Client: How can a minibinder grip a site where greasy side chains sit among charged residues and polar backbone? The target is POC1 centriolar protein homolog B from ticks (Ixodidae).

Target sequence: MLWHLKEEKRALKLEGHKDSVFGVRFAPSGQCLASASRDMTVRFWITNTKYECKVLKAHTAAVRSLDFSPDGQSLATASDDKTVKVWSVQRQRVVCSLAEHANWVRSVRFSADGRLLATCGDDKTLRLWDASSKMCLHCFSDLGG

Starting binder: MSKSDRIRFYRQLNDVLQAAIASGNYDEEGSISVVIEFEKEDGTVYKYRVRLYKNGSIEIKRIN

Modelled complex:
């Protein structure tokens, strides 16, 4: 299935993931789409001109979550390899790797203004990061009952 | 759509897709189908059928 931008009908086919897909997110204005999978890859689709698929070998374990920054210029990915990576959308390259979680990272989200990242992991912590400096600002522990 | 409408649309769409993946309620054809309503700032309401496949493929069709 193909993305038909000039009609009010749109179909996007994300072929090639070899295992379960855990996340699919459009960038804020719909200019691209990214998907995260147990196959350790992120697949990246540009919706503007052609359905080009770029495969990012993003992590060394399942990619559990992803989120675009509000300006659409950054993508964050969270993985069972205990890391969060921040990517430049334009360059399709990792900018930063955040490795302070002690177990699988299950979720990553940018704040609405894009200045913070929130990450949550199976180490029972929620961490807030400064997206610019890459510093962990807060760690909220013992989130399990 | 205005820029503001477009941002709100994809935010709503992302929330629906995340919920669909979390549900895992794929049918026999390997898809989850959801109808969403989007209200533009001018009050116009569009309905979309969103279909998500196990491999992450997405179909979006306006149905009104």
């Amino acid at each position: 299935m193909l993305w038909h931008l000039k009609e009010e009908k749109r179909a996007l086919k994300l072929e090639g993931h070899k295992d379960s897909v855990f996340g699919v997110r459009f960038a804020p204005s719909g200019q691209c789409l990214a998907s995260a999978s147990r196959d350790m890859t992120v697949r990246f689709w540009i919706t503007n001109t052609k359905y080009e698929c770029k495969v990012l070998k993003a992590h060394t374990a399942a990619v559990r979550s992803l989120d675009f920054s509000p300006d659409g210029q950054s993508l964050a990915t969270a993985s069972d390899d205990k890391t969060v990576k921040v990517w430049s959308v334009q360059r399709q390259r990792v900018v930063c790797s955040l490795a302070e979680h002690a177990n699988w990272v299950r979720s990553v989200r940018f704040s609405a203004d894009g200045r913070l990242l929130a990450t949550c992991g199976d180490d029972k912590t929620l961490r807030l990061w400064d997206a610019s400096s890459k510093m962990c600002l807060h760690c909220f522990s013992d989130l399990g009952g | 759509m205005s820029k503001s409408d477009r941002i709100r649309f994809y935010r709503q769409l992302n929330d629906v897709l995340q919920a669909a993946i979390a549900s895992g309620n794929y049918d026999e054809e390997g898809s989850i189908s959801v109808v969403i309503e989007f209200e533009k700032e001018d009050g116009t309401v569009y309905k979309y059928r969103v279909r998500l496949y196990k491999n992450g493929s997405i179909e979006i069709k306006r149905i009104n």

Consultant: It has to cover nonpolar surface without stranding polar groups. The starting design lays its first helix and third strand against the target, around target F26. Every structure and outcome here is computed, with designs judged at the modelled interface, and none is measured.

Client: What does the binder change R6E do?

Consultant: This mutant scores below the starting design. On the binder's helix, R6 rests against target S29, whereas glutamate only grazes P28 and S29. The shorter side chain probably covers this loop less well, though the reversed charge may also matter.

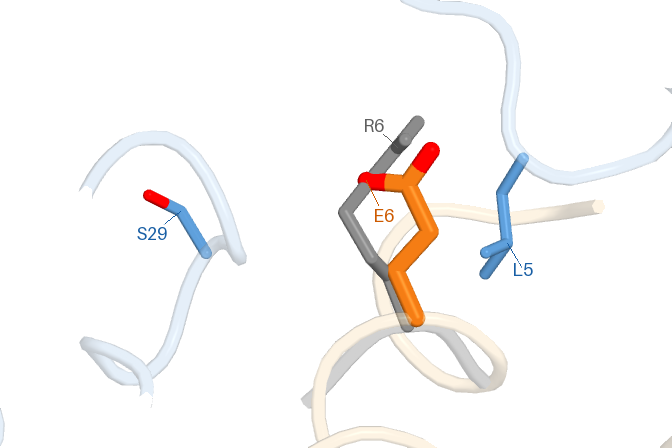
R6E beside target L5 and S29, with the old side chain gray, the new one orange and target residues blue. The close-ups each come from a single predicted structure, whose polar contacts are dashed; the discussion ignores those that don't recur across predictions.

Client: What about G56E, in the third strand?

Consultant: It scores about level with the start. Glycine only brushes target L14, V21 and V24. With glutamate the binder shifts, and a backbone hydrogen bond from position 56 to target L14 replaces the one from binder S57. Binder L17 gains target V24 and binder N55 bonds to target V21, while binder I58 loses target V24 and L33. The gains and losses seem to cancel.

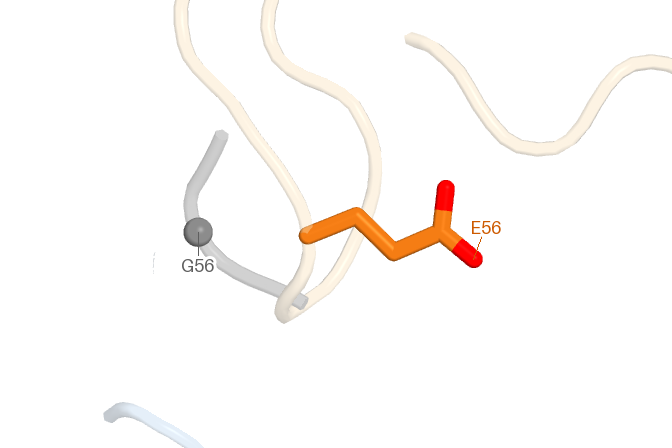
G56E, with the old binder laid onto the new pose and no target residue close enough to draw.

Client: And E59V?

Consultant: Predicted binding is worse. Either side chain at this strand position lies against target A11, and binder I60 even gains target L5, so the contacts don't explain the drop.

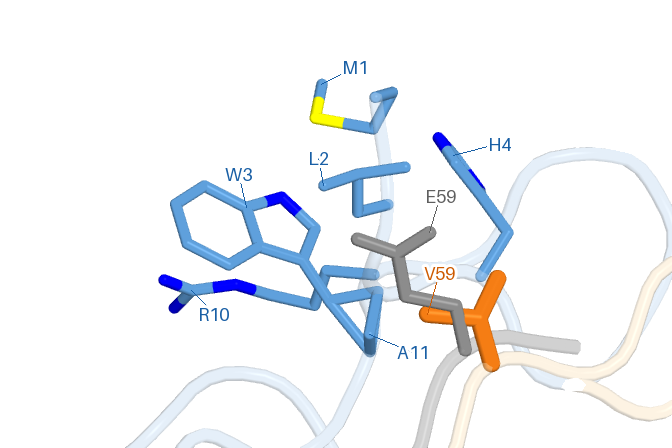
E59V with target M1, L2, W3, H4, R10 and A11.

Client: How does I58L fare?

Consultant: The score is essentially unchanged. In the third strand, I58 makes a backbone hydrogen bond with target L12 and nestles against V24, F26 and L33. Leucine keeps only F26. Elsewhere, binder F9 and Y10 reach target L5 and binder K54 pairs with the backbone of target V21, which may compensate.

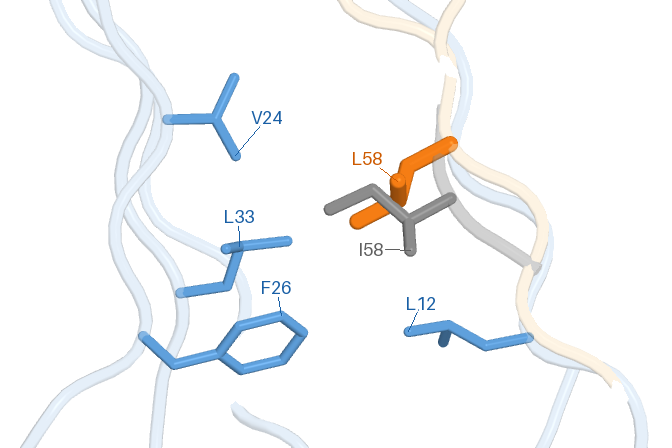
I58L with target L12, V24, F26 and L33.

Client: What happens with N14D?

Consultant: It scores far below the start. From the helix, N14 lies against target R25 and F26 and hydrogen-bonds to the F26 backbone. With aspartate, the binder has no reliable placement. Aspartate is nearly the same shape but carries a negative charge and lacks the amide's hydrogen-bond donor, so chemistry is the likely cause.

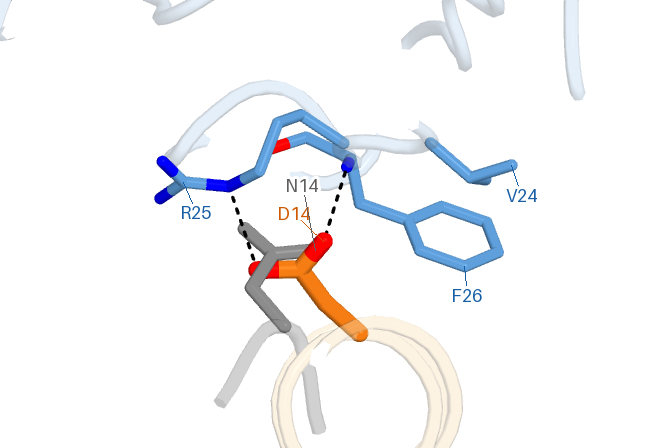
N14D with target V24, R25 and F26.

Client: And I58Y?

Consultant: The mutant is predicted to bind worse. Tyrosine keeps the backbone bond to target L12 and the contacts with F26 and L33, but loses V24. A large ring with a polar tip may fit this greasy patch less well than an aliphatic side chain.

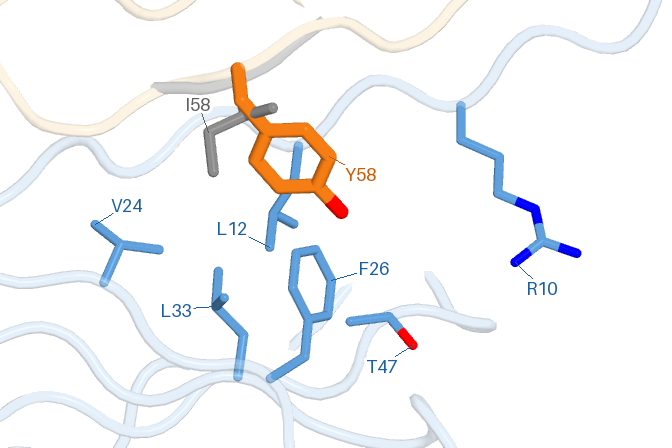
I58Y with target R10, L12, V24, F26, L33 and T47.

Client: What does K61H do?

Consultant: It scores much the same, so the start remains the running best. Lysine skims target E8 and K9 from the third strand, and histidine skims only K9. Neither seems to contribute much.

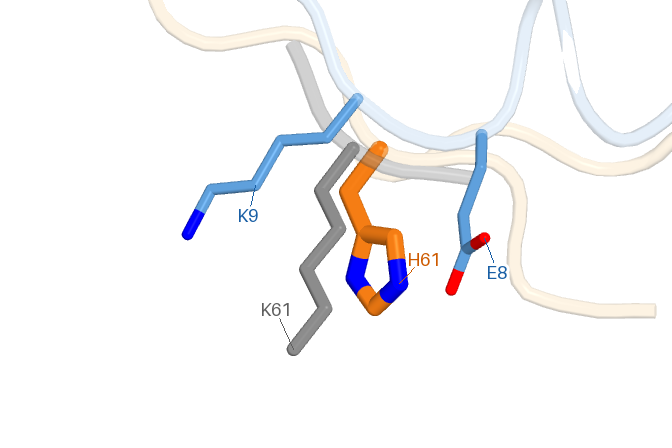
K61H with target E8 and K9.

Client: What about L17S?

Consultant: That scores below the running best. The helix's L17 presses on target F26, while small, polar serine makes no lasting contact. Binder I58 also loses target L33. New contacts from binder Y10 and Q18 apparently cannot make up for the missing nonpolar cover.

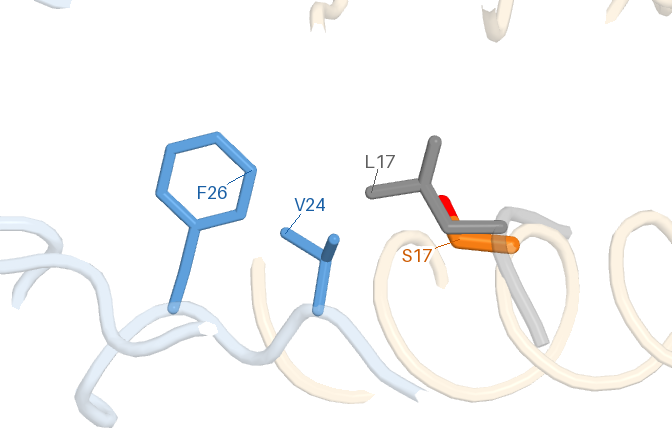
L17S with target V24 and F26.

Client: And Y10I?

Consultant: Worse binding is predicted. Y10 spans target F26, S29 and G30 from the helix. Isoleucine keeps F26 and picks up W3, but lets go of the loop. The broad ring probably bridges F26 and that loop in a way isoleucine cannot.

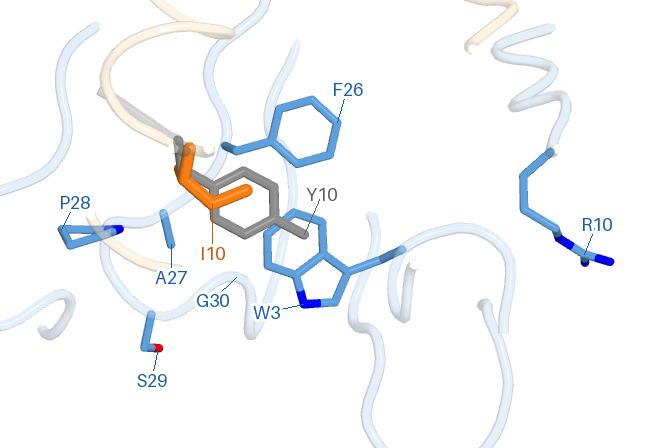
Y10I with target W3, R10, F26, A27, P28, S29 and G30.

Client: How does I21V fare?

Consultant: It scores above the start and becomes the running best. On the helix, I21 touches target F22, G23 and V24, while valine, a carbon smaller, touches only F22. The binder shifts, losing its hydrogen bonds to target L12 and L14 and its contact with A11. These losses don't explain the gain, although the new seating may fit better overall.

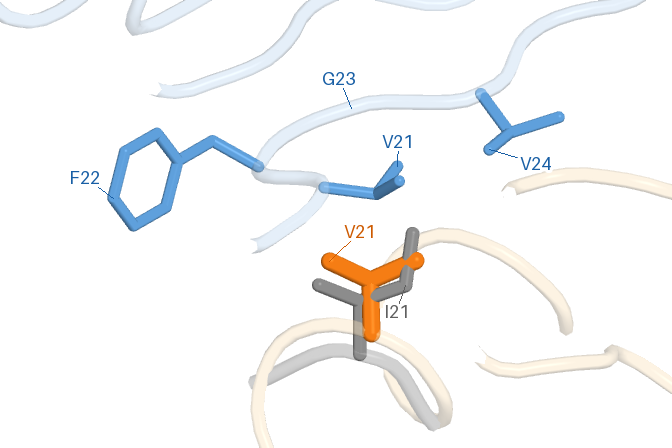
Binder I21V with target V21, F22, G23 and V24.

Client: What does N55L do on that background?

Consultant: It falls below the running best in score. In the binder's loop, N55 sits against target G16 and shares a backbone hydrogen bond with H17. With leucine the pose moves, and the residue meets target D19 instead. Asparagine readily adopts turn conformations, so it may hold the backbone in place for that bond.

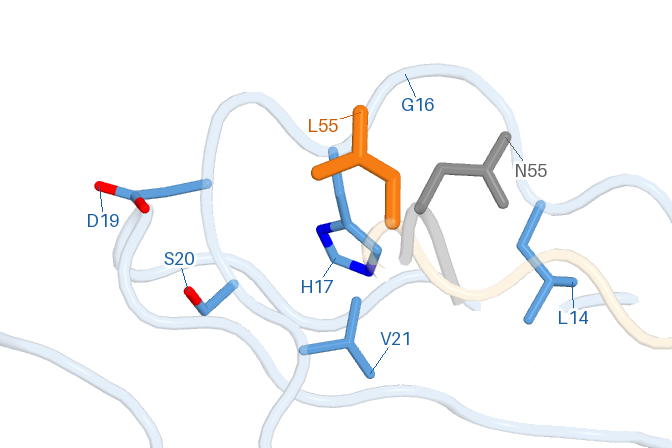
N55L with target L14, G16, H17, D19, S20 and V21.

Client: And I58V?

Consultant: This mutant is predicted to bind better, so the running best now carries I21V+I58V. In the shifted pose, I58 touches target V24 and L33, while valine touches F26 and L33. Valine keeps the branching that suits a strand, and its smaller size may let it settle against F26. Leucine and tyrosine also reach F26, in the earlier background, so that contact alone is unlikely to be the reason.

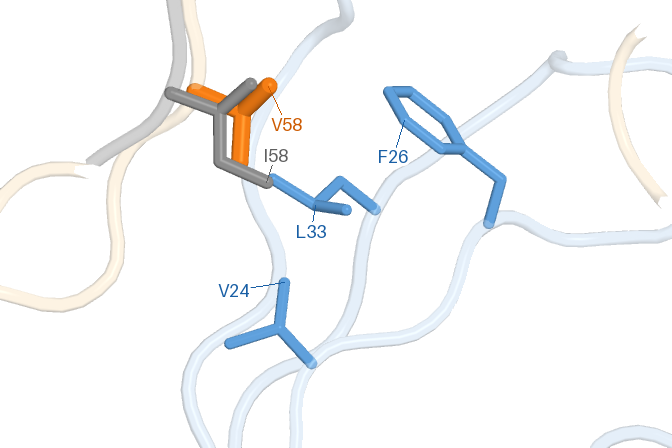
I58V with target V24, F26 and L33.

Client: What about reverting with V21I?

Consultant: The score barely moves, and valine stays. Binder V21 now touches target F22 and V24, and isoleucine adds G23 to no evident benefit. Valine's earlier advantage seems to depend on the residue at binder position 58.

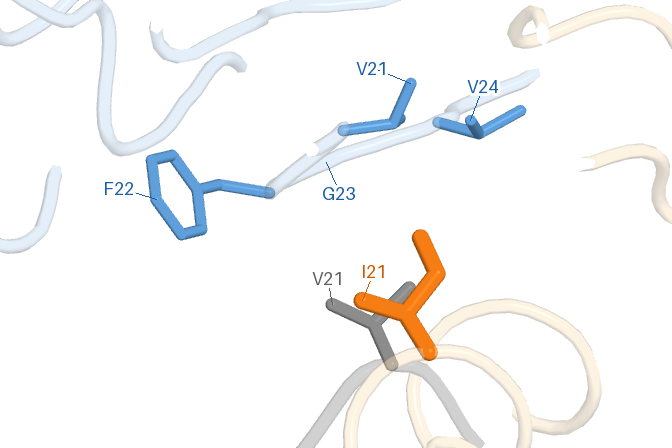
Binder V21I with target V21, F22, G23 and V24.

Client: What happens with N14E?

Consultant: Predicted binding is far worse. Where asparagine touches target R25 and bonds to the F26 backbone, glutamate leaves no dependable pose. Both acids fare alike despite the nearby positive R25, which suggests that this spot needs a neutral hydrogen-bond donor.

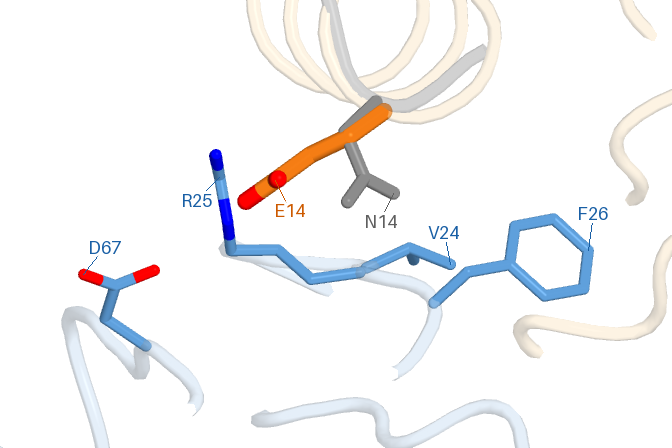
N14E laid onto the earlier design's pose, with target V24, R25, F26 and D67.

Client: And G56H?

Consultant: It scores far below the running best. Glycine now lies lightly against target H17, V21, V24, L33, S35 and W45, and with histidine no convincing pose emerges. There is probably no room for a rigid ring. Flexible glutamate is tolerated, but in the starting background and with a shifted pose.

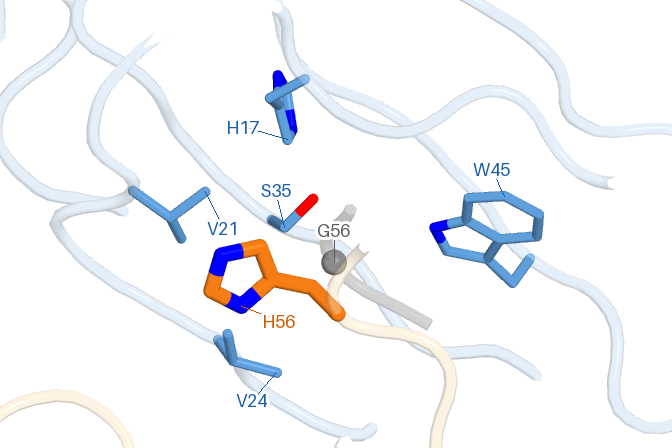
G56H with target H17, V21, V24, S35 and W45.

Client: How does L17M fare?

Consultant: It is predicted to bind worse. Methionine still touches target F26, as leucine does, and binder I60 gains target T47, but binder Q18 loses its hydrogen bond to target R25. Taken with serine, this suggests that leucine's shape matters as well as its greasiness.

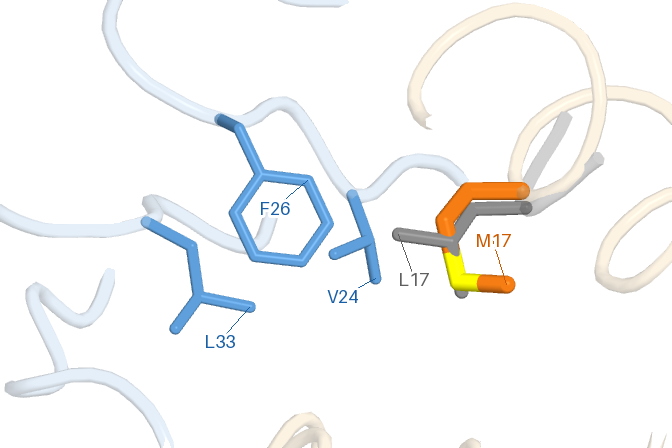
L17M with target V24, F26 and L33.

Client: And Y10R?

Consultant: That mutant scores far below the running best. Arginine gives up tyrosine's contacts with target F26, S29 and G30, instead touching P28 and bonding to its backbone. Binder R6 also loses target S29, and binder V58 loses F26. The new polar contact seems a poor trade for nonpolar packing around F26.

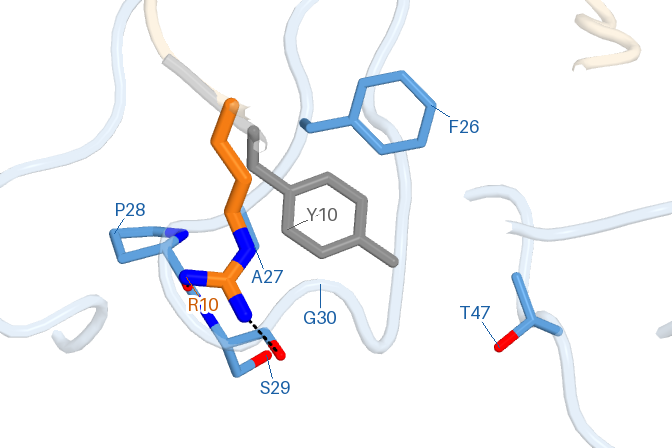
Y10R with target F26, A27, P28, S29, G30 and T47.

Client: Which design comes out best overall?

Consultant: I21V+I58V, which scores far above the start and has a confidently predicted interface.

Final binder: MSKSDRIRFYRQLNDVLQAAVASGNYDEEGSISVVIEFEKEDGTVYKYRVRLYKNGSVEIKRIN

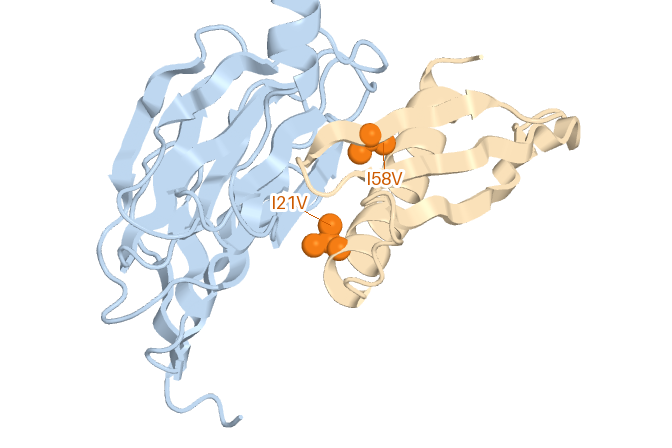
The final complex, with the target pale blue, the binder pale orange and side chains that differ from the start as orange spheres.

Client: So what does this target want from a binder?

Consultant: The predictions favor surrounding target F26 with binder Y10, L13, L17, V58 and I60, although L13 and I60 are never varied here. Position 10 does best with an aromatic ring that also reaches the S29 loop, and 17 with leucine. Position 58 prefers a compact, branched side chain against target F26 and L33, and 21 accepts valine or isoleucine against target F22 and V24.

Among the binder's polar residues, the predictions favor keeping N14 for its bond to the target's F26 backbone, N55 beside target H17, R6 against target S29, and E59. Binder Q18 also bonds to target R25.

They weigh most heavily against an acid at binder position 14, histidine in place of G56, and arginine at 10. Extra contacts alone do not raise the score, and both retained changes make a nonpolar side chain smaller.